The target was a PIN domain-containing protein: MILVDTNIIIDFWKQPSEKYKKVFMNEDIAICGIVIAELIHGAKTEKEIKKIIEALDCFTFLNISEKDWFEIGKLLNKLKNKGLNFPFQDGVLSYLAIKNNFAIWTNDKHFDLIQKNIQKLKIYKID

The starting binder was a nanobody, numbered sequentially along its chain: QVQLVESGGGLVQPGRSLRLSCAASGYNFSRFAHAWYRQAPGKQRELVASITRGRSTNYADSVKGRFTISRDNGKNTVYLQMNSLKPEDTAVYYCNVLMLDYWGQGTQVTVSS

A model of the two together, with the target as the first chain:
Amino acid sequence: MILVDTNIIIDFWKQPSEKYKKVFMNEDIAICGIVIAELIHGAKTEKEIKKIIEALDCFTFLNISEKDWFEIGKLLNKLKNKGLNFPFQDGVLSYLAIKNNFAIWTNDKHFDLIQKNIQKLKIYKID
Amino acid sequence: QVQLVESGGGLVQPGRSLRLSCAASGYNFSRFAHAWYRQAPGKQRELVASITRGRSTNYADSVKGRFTISRDNGKNTVYLQMNSLKPEDTAVYYCNVLMLDYWGQGTQVTVSS
């Protein structure tokens, strides 16, 4: 299963490609609350918000529990102690991908650097 | 190949009914939310109705109470039942798969005396 980052969905809606359509159509895709909130935050109207919510209906929603928040904090602290300071959102996505054994689908190169330090992290590559 | 084929449009008198169908193929229809949009000459395309895979629905204010969207996952088809049609409903009606951004070619609905 693939965990999708916000930038993939934004890039797709700006310029839909057949390559991205095939991934959305054929793969099982998960989404978390941070990505949902970022997409909705970017909307300009109530009509756009409703369209976003309905479009995301096809994804599997990943909940984040109280225990998960403690583990996300530990992960980010571990990376900081190695001199790696990433945006909070990258830590959340990395944790969820590792916990669920999902591959992250993203255009953000920060995840390549995280993967070098945490080998369990999988990154989805479009062929 | 993904295909969306709309049908059921036509010329009708005000107050009459039409039922539009959108036959879908080439993807897992049951996974996705679908919508009907319409575009009148000289106007922007507007949302008419939408339906989620759980069959939760939304409607434009101008059609609430007159139009009903539904889906049949066994036939891979989305329907728009249009009752009490008005001249203002005259437009090309398009079927859409919300997340995938696939569109049909449209079906003309004309409401005129």
């Amino acid at each position: 299963m693939i965990l999708v980052d916000t930038n993939i969905i934004i890039d797709f809606w700006k310029q839909p490609s057949e390559k991205y359509k095939k991934v959305f159509m054929n793969e099982d895709i998960a989404i978390c609350g941070i990505v949902i909130a970022e997409l909705i935050h970017g909307a300009k109207t109530e009509k756009e918000i409703k369209k976003i919510i309905e479009a995301l209906d096809c994804f599997t929603f990943l909940n984040i529990s109280e225990k998960d928040w403690f583990e996300i904090g530990k992960l980010l602290n571990k990376l900081k102690n190695k001199g790696l300071n990433f945006p909070f959102q990258d830590g959340v996505l990395s944790y969820l991908a590792i916990k669920n054994n999902f591959a992250i689908w993203t255009n953000d190169k920060h995840f390549d650097l995280i993967q070098k330090n945490i080998q369990k992290l999988k990154i989805y590559k479009i062929d | 190949q993904v295909q969306l084929v709309e049908s059921g449009g036509g010329l009708v008198q005000p107050g009459r009914s039409l039922r539009l169908s959108c036959a879908a193929s080439g993807y897992n229809f049951s996974r996705f939310a679908h919508a009907w949009y319409r575009q009148a000459p000289g106007k922007q395309r507007e949302l008419v109705a939408s339906i989620t895979r759980g069959r939760s629905t939304n409607y434009a204010d101008s059609v609430k109470g007159r139009f009903t969207i539904s889906r049949d996952n066994g036939k891979n088809t989305v329907y728009l039942q249009m009752n009490s049609l008005k001249p203002e409903d005259t437009a090309v009606y398009y079927c859409n798969v919300l997340m995938l951004d696939y569109w049909g070619q449209g079906t003309q609905v004309t409401v005129s005396s």

All structures and binding effects described here were computed rather than measured.

## Design 1: R31Y, T52D, R53E

In the starting binder, R31 in CDR1 hydrogen-bonded to the backbone of target F24, M25 and E27. In CDR2, T52 and R53 lay against target D57, with R53 also hydrogen-bonding to it. With R31Y, T52D and R53E introduced, predicted affinity fell sharply, and the starting binder remained the incumbent, the best design so far.

No reliable bound structure emerged. Two new carboxylates beside the acidic D57 may have caused repulsion.

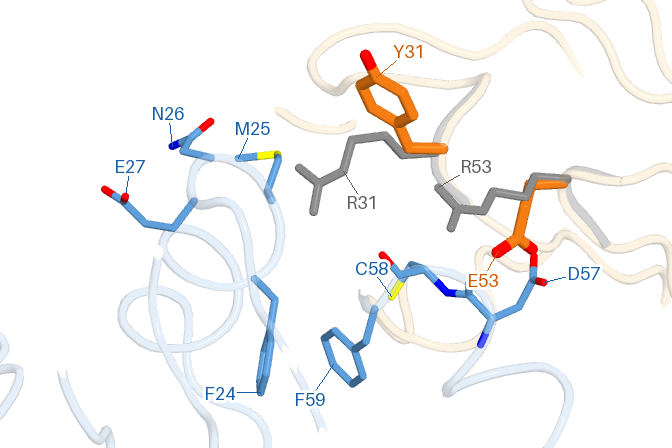
R31Y and R53E overlaid on the earlier pose near target F24, M25, E27 and D57, with old side chains gray, new ones orange and target residues blue. Only one of the repeated predictions is pictured each time, with dashes for its possible hydrogen bonds; the text follows the consensus of the predictions, so the two can differ.

## Design 2: R31E, T52S, R53K

The same three binder residues, which touched the target's backbone and D57, became glutamate, serine and lysine. Binding was expected to decrease relative to the incumbent.

K53 kept the arginine's interactions, but S52 only brushed target E54 and D57, and E31 merely grazed target C58. Unlike arginine, glutamate cannot donate side-chain hydrogen bonds to backbone carbonyls, a loss that may have outweighed contacts gained elsewhere.

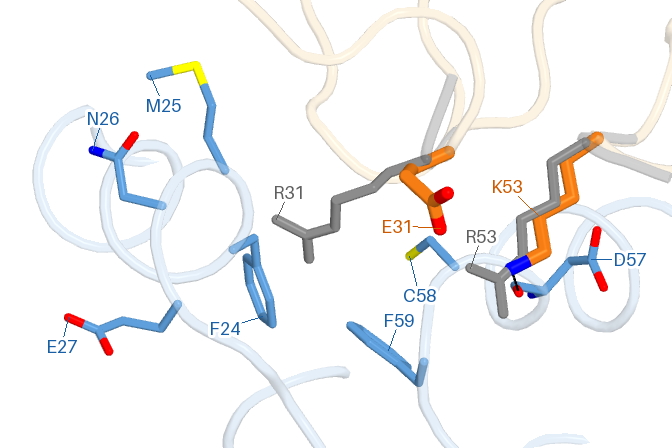
R53K and R31E with target F24, M25, E27, D57 and C58.

## Design 3: T52I, R53T, D101G

Binder T52 and R53 met target D57, while D101 in CDR3 touched target P16 and hydrogen-bonded through its backbone to target K21. The T52I, R53T, D101G form was predicted to grip the target less tightly.

I52 reached target E54 as well as D57, and T53 still hydrogen-bonded to D57. However, G101 made no lasting contact, and binder R31 lost its bond to target F24. Those losses, or the missing positive charge at position 53, could have been responsible.

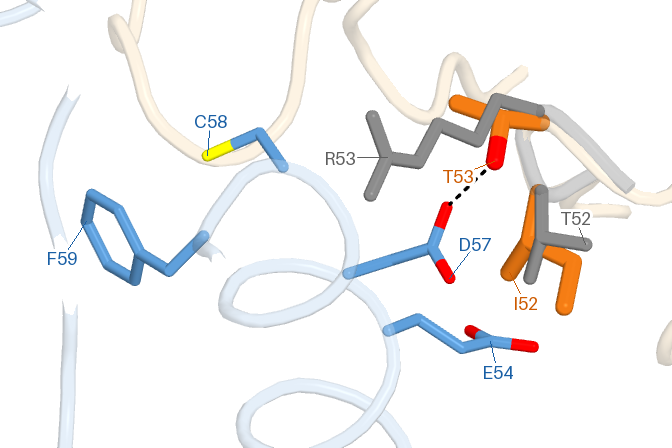
R53T and T52I beside target E54, D57, C58 and F59.

## Design 4: S50R, L98M, L100N

Binder S50 hydrogen-bonded to target E54, L98 rested on target E54 and A55, and L100 covered target F24 and M25. The S50R, L98M, L100N variant was predicted to leave the binder far less able to bind.

It could not be placed on the target with confidence. Plausibly, arginine crowded the serine's spot, and polar asparagine was a poor partner for two hydrophobic side chains.

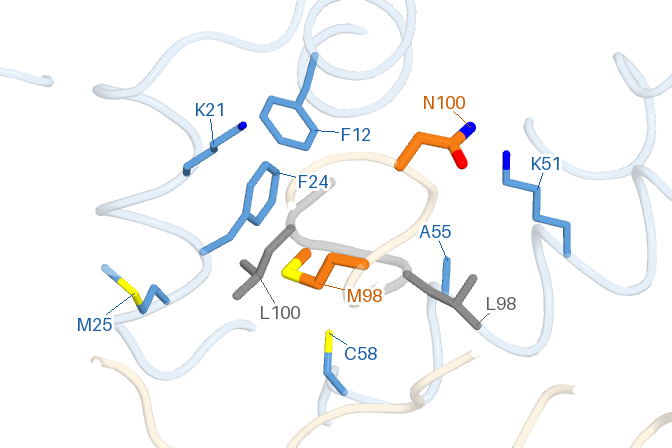
L100N and L98M overlaid on the earlier pose near target F24, M25 and A55.

## Design 5: A33K, N58L, Y102A

Binder A33 skimmed target E54 and D57, and binder N58 skimmed E54. Y102 hydrogen-bonded to target E18 and leaned on target K21. For the A33K, N58L, Y102A variant, computed affinity declined steeply.

There was no trustworthy pose to inspect. Removing the tyrosine's ring and hydroxyl was one likely cost, and lysine may have been too long for the alanine's space.

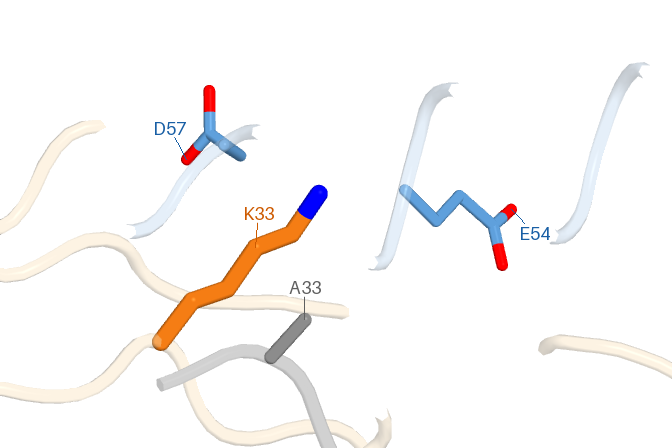
A33K next to target E54 and D57.

## Design 6: S50D, R53P

These replacements changed two hydrogen-bonding residues in CDR2: S50, paired with target E54, and R53, paired with target D57. With S50D and R53P, the predicted verdict for binding was severe impairment.

D50 put a negative charge close to E54. P53 still touched D57 but made no hydrogen bonds, consistent with proline's lack of a backbone NH, and neighboring T52 lost its packing. Repulsion and lost bonds probably both contributed.

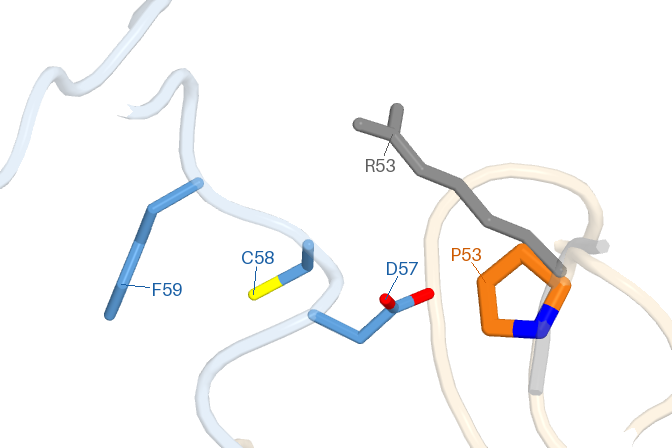
R53P beside target D57, C58 and F59.

## Design 7: N28P, R31K, T52L

Binder N28 had no stable target contact, R31 bonded to the target's backbone, and T52 sat against target D57. With N28P, R31K and T52L introduced, modelled affinity rose, and this design became the incumbent.

P28 and the unchanged F32 now both packed against target M25. K31 kept hydrogen bonds to the backbone of target F24 and E27, and L52 spanned target E54 and D57. The added nonpolar packing may have more than paid for the lost bond to M25 and binder D101's lost contact with target P16.

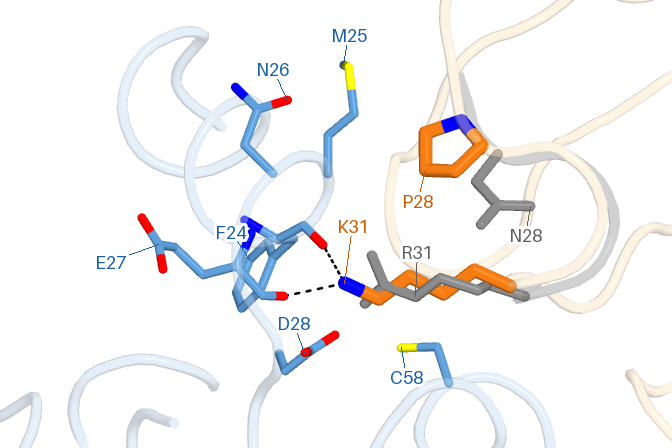
R31K and N28P with target F24, M25, N26 and E27.

## Design 8: L98I, M99I

In the incumbent's CDR3, L98 touched target E54, and M99 sat among target F12, W13, F24, A55, C58 and F59. The L98I, M99I form was predicted to grip the target more tightly, and both replacements were carried forward.

I98 packed against both E54 and A55, while the shorter I99 gave up F12 and W13. Binder A33 gained contact with target D57, and R53 bonded to the backbone of F59. The branched pair may have seated the neighboring loops better.

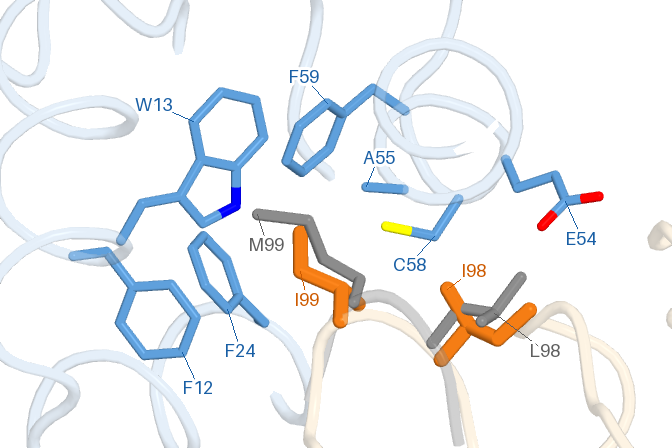
M99I and L98I among target F12, W13, F24, E54, A55 and F59.

## Design 9: S56D, I99M, D101G

Binder S56 had no regular partner, I99 occupied the hydrophobic patch around target F24 and F59, and D101 by now only grazed target K21. Binding of the S56D, I99M, D101G variant was expected to increase, and it took over as the incumbent.

M99 regained target F12, and binder Y102 picked up target M25, although L100 let go of F24. Neither D56 nor G101 held a steady contact. Methionine's reach or glycine's flexibility may have helped, but D101G had also appeared in the weaker-scoring design 3, so context likely mattered.

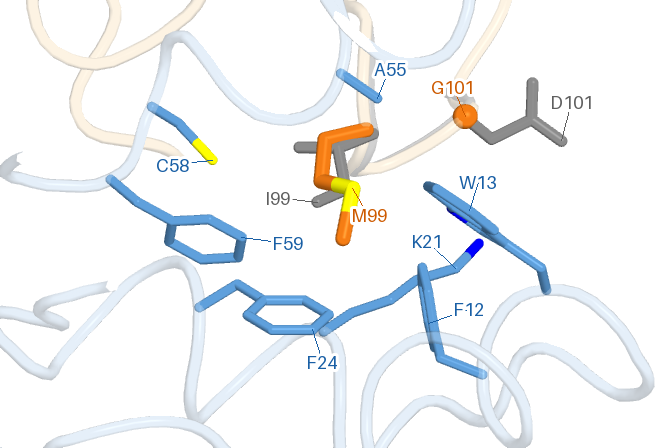
I99M and D101G with target F12, K21, F24 and F59.

## Design 10: F32W, A33G, L52R

Binder F32 lay against target M25 and C58, A33 against target D57, and L52 across target E54 and D57. The F32W, A33G, L52R variant was predicted to leave the binder less able to bind.

W32 traded M25 for target F24, G33 lost contact, and R52 packed only against D57. Binder R53 and Y102 also shed some packing. A positive charge near the acidic residues apparently did not compensate for the altered fit.

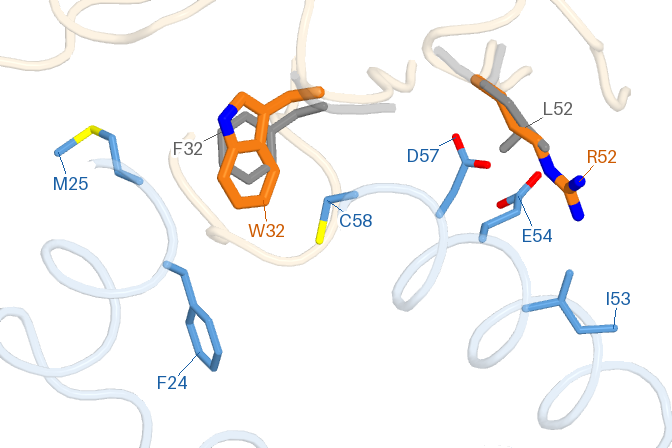
F32W and L52R near target F24, M25, E54, D57 and C58.

## Design 11: I98T, M99I

Binder I98 rested on target E54 and A55, while M99 extended across the hydrophobic patch to target F12. For the I98T, M99I variant, predicted affinity declined.

T98 kept the same neighbors, but I99 fell short of F12. Binder Y102 lost target M25 as L100 regained target F24. Since I99 had been part of an improvement in design 8, the more polar threonine was a reasonable suspect, though its effect was not isolated.

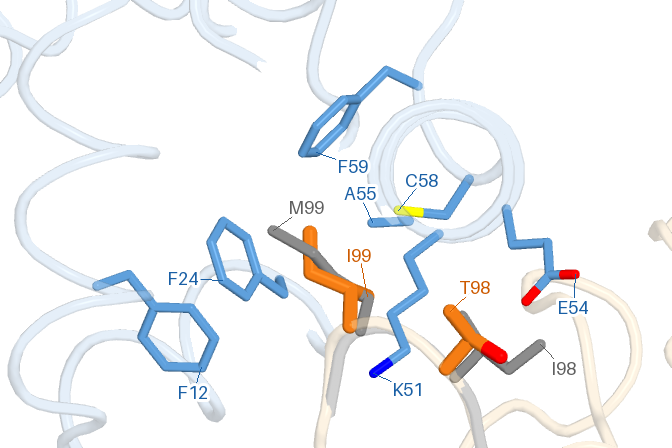
M99I and I98T with target F12, F24, E54 and A55.

## Design 12: F32L, L52E, R53P

Binder F32 touched target M25 and C58, L52 covered target E54 and D57, and R53 hydrogen-bonded to target D57 and F59. With F32L, L52E and R53P, the computed verdict was a large impairment of binding.

No dependable complex was obtained. The chemistry echoed designs 1 and 6: an acid at position 52 would face acidic target residues, and proline at 53 would remove hydrogen-bond donors.

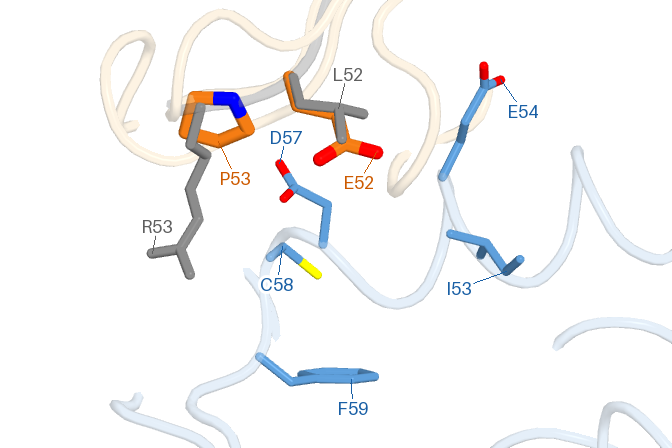
R53P and L52E overlaid on the earlier pose near target E54, D57, C58 and F59.

## Design 13: S50G, L52M

Binder S50 offered a hydrogen bond to target E54, and L52 packed against target E54 and D57. With S50G and L52M introduced, predicted affinity fell.

G50 hardly reached E54, and M52 lay against target I53 and D57 instead. Both positions thus loosened their hold on E54, and a new hydrogen bond to it from binder N58 was seemingly not enough.

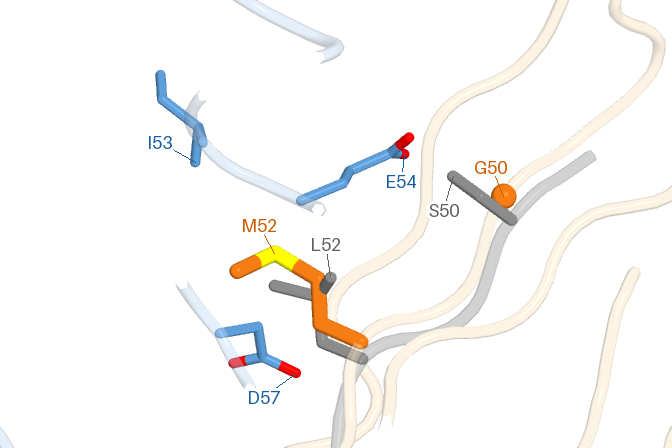
L52M and S50G beside target I53, E54 and D57.

## Design 14: I98T, L100F

Binder I98 met target E54 and A55. L100 touched target K21 and M25, with a hydrogen bond from its backbone to K21. Binding of the I98T, L100F variant was expected to decrease greatly relative to the incumbent.

T98 kept its partners, F100 added target F12 and F24, and binder M99 engaged target W13. Meanwhile, binder F32 lost M25, and Y102 swapped its bond to target E18 for one to K21. The contacts alone did not explain so large a drop, though the bulky ring may have shifted CDR3.

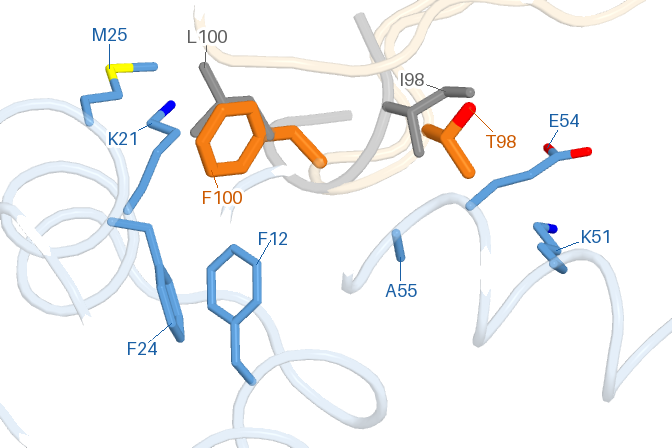
L100F and I98T among target F12, K21, F24, M25, E54 and A55.

## Design 15: L52I, Y102P

Binder L52 bridged target E54 and D57, while Y102 hydrogen-bonded to target E18 and lay along target E18, K21 and M25. The L52I, Y102P form was predicted to grip the target far less tightly.

I52 preserved leucine's contacts, but P102 had no steady partner. Binder L100 also lost K21 and F32 lost M25, although M99 gained target W13. The pattern pointed toward the loss of tyrosine, without clearing isoleucine of blame.

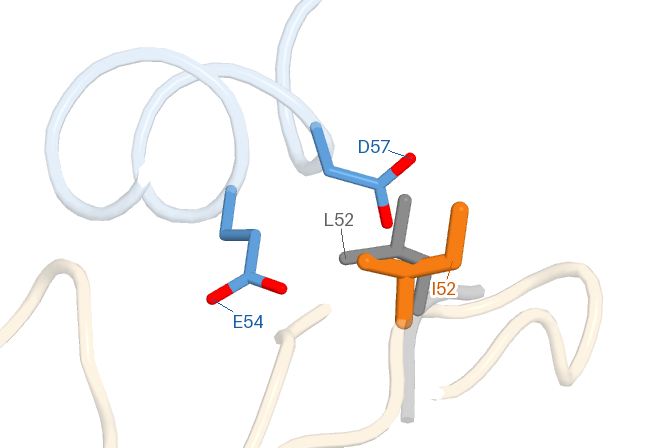
L52I next to target E54 and D57.

## Design 16: L52T, I98F

Binder L52 and I98 both touched target E54, with L52 extending to target D57 and I98 to target A55. The L52T, I98F variant was predicted to leave the binder much less able to bind.

T52 held only D57. F98 retained both neighbors, but binder F32 and L100 came away from target M25 and K21, respectively. Despite some new contacts from M99 and Y102, accommodating the ring may have disturbed the wider interface.

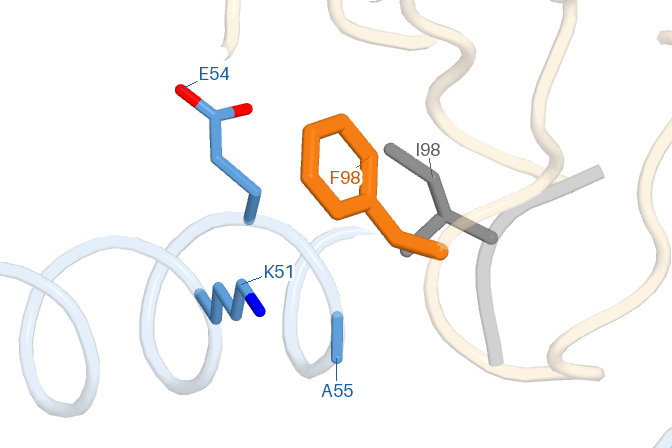
I98F beside target K51, E54 and A55.

## Design 17: A33Y, N58Y

Binder A33 sat against target D57, and N58 lightly touched target K50 and E54. For the A33Y, N58Y variant, modelled affinity declined.

Y33 packed against target D57 and C58, Y58 against K50, and binder K31 formed a salt bridge with target D28. In exchange, binder L52 lost D57 and L100 lost its packing on target K21. The tyrosines may have displaced more useful contacts than they added.

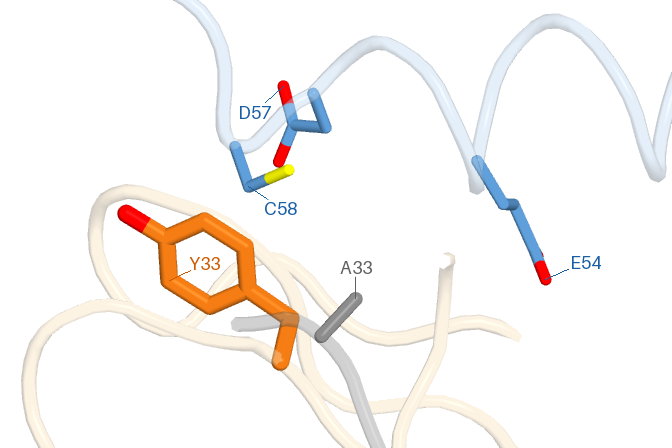
A33Y near target E54, D57 and C58.

## What the predictions favor

Design 9 was the best overall, with predicted binding far better than that of the starting nanobody. It carried N28P, R31K, T52L, S56D, L98I and D101G, with position 99 back at methionine.

Its sequence was: QVQLVESGGGLVQPGRSLRLSCAASGYPFSKFAHAWYRQAPGKQRELVASILRGRDTNYADSVKGRFTISRDNGKNTVYLQMNSLKPEDTAVYYCNVIMLGYWGQGTQVTVSS

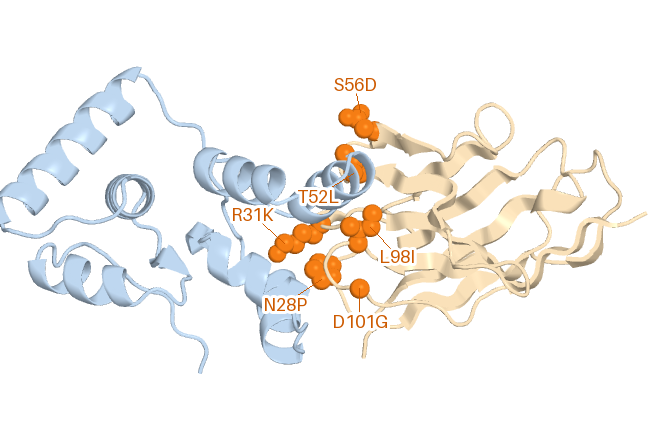
The whole final complex, with the target pale blue, the binder pale orange and side chains that differ from the start as orange spheres.

Because replacements always came in groups, preferences at single positions are inferences. In CDR3, the predictions favor nonaromatic hydrophobic side chains at 98 to 100: isoleucine against target E54 and A55, methionine (or isoleucine) in the patch around target F24 and F59, and leucine against target K21 and M25. Tyrosine at 102 adds both packing and a hydrogen bond to target E18.

In CDR1, they favor P28 and F32 around target M25, a positively charged donor at 31 for the target's backbone, and a small alanine at 33. In CDR2, target E54 and D57 are best met by a serine hydroxyl at 50, leucine at 52 and a hydrogen-bonding arginine at 53.

The predictions argue against acids at binder positions 31, 50, 52 and 53, proline at 53, removal of Y102, polar residues or aromatic rings at 98 and 100, and long side chains at 33 and 50, even positively charged ones.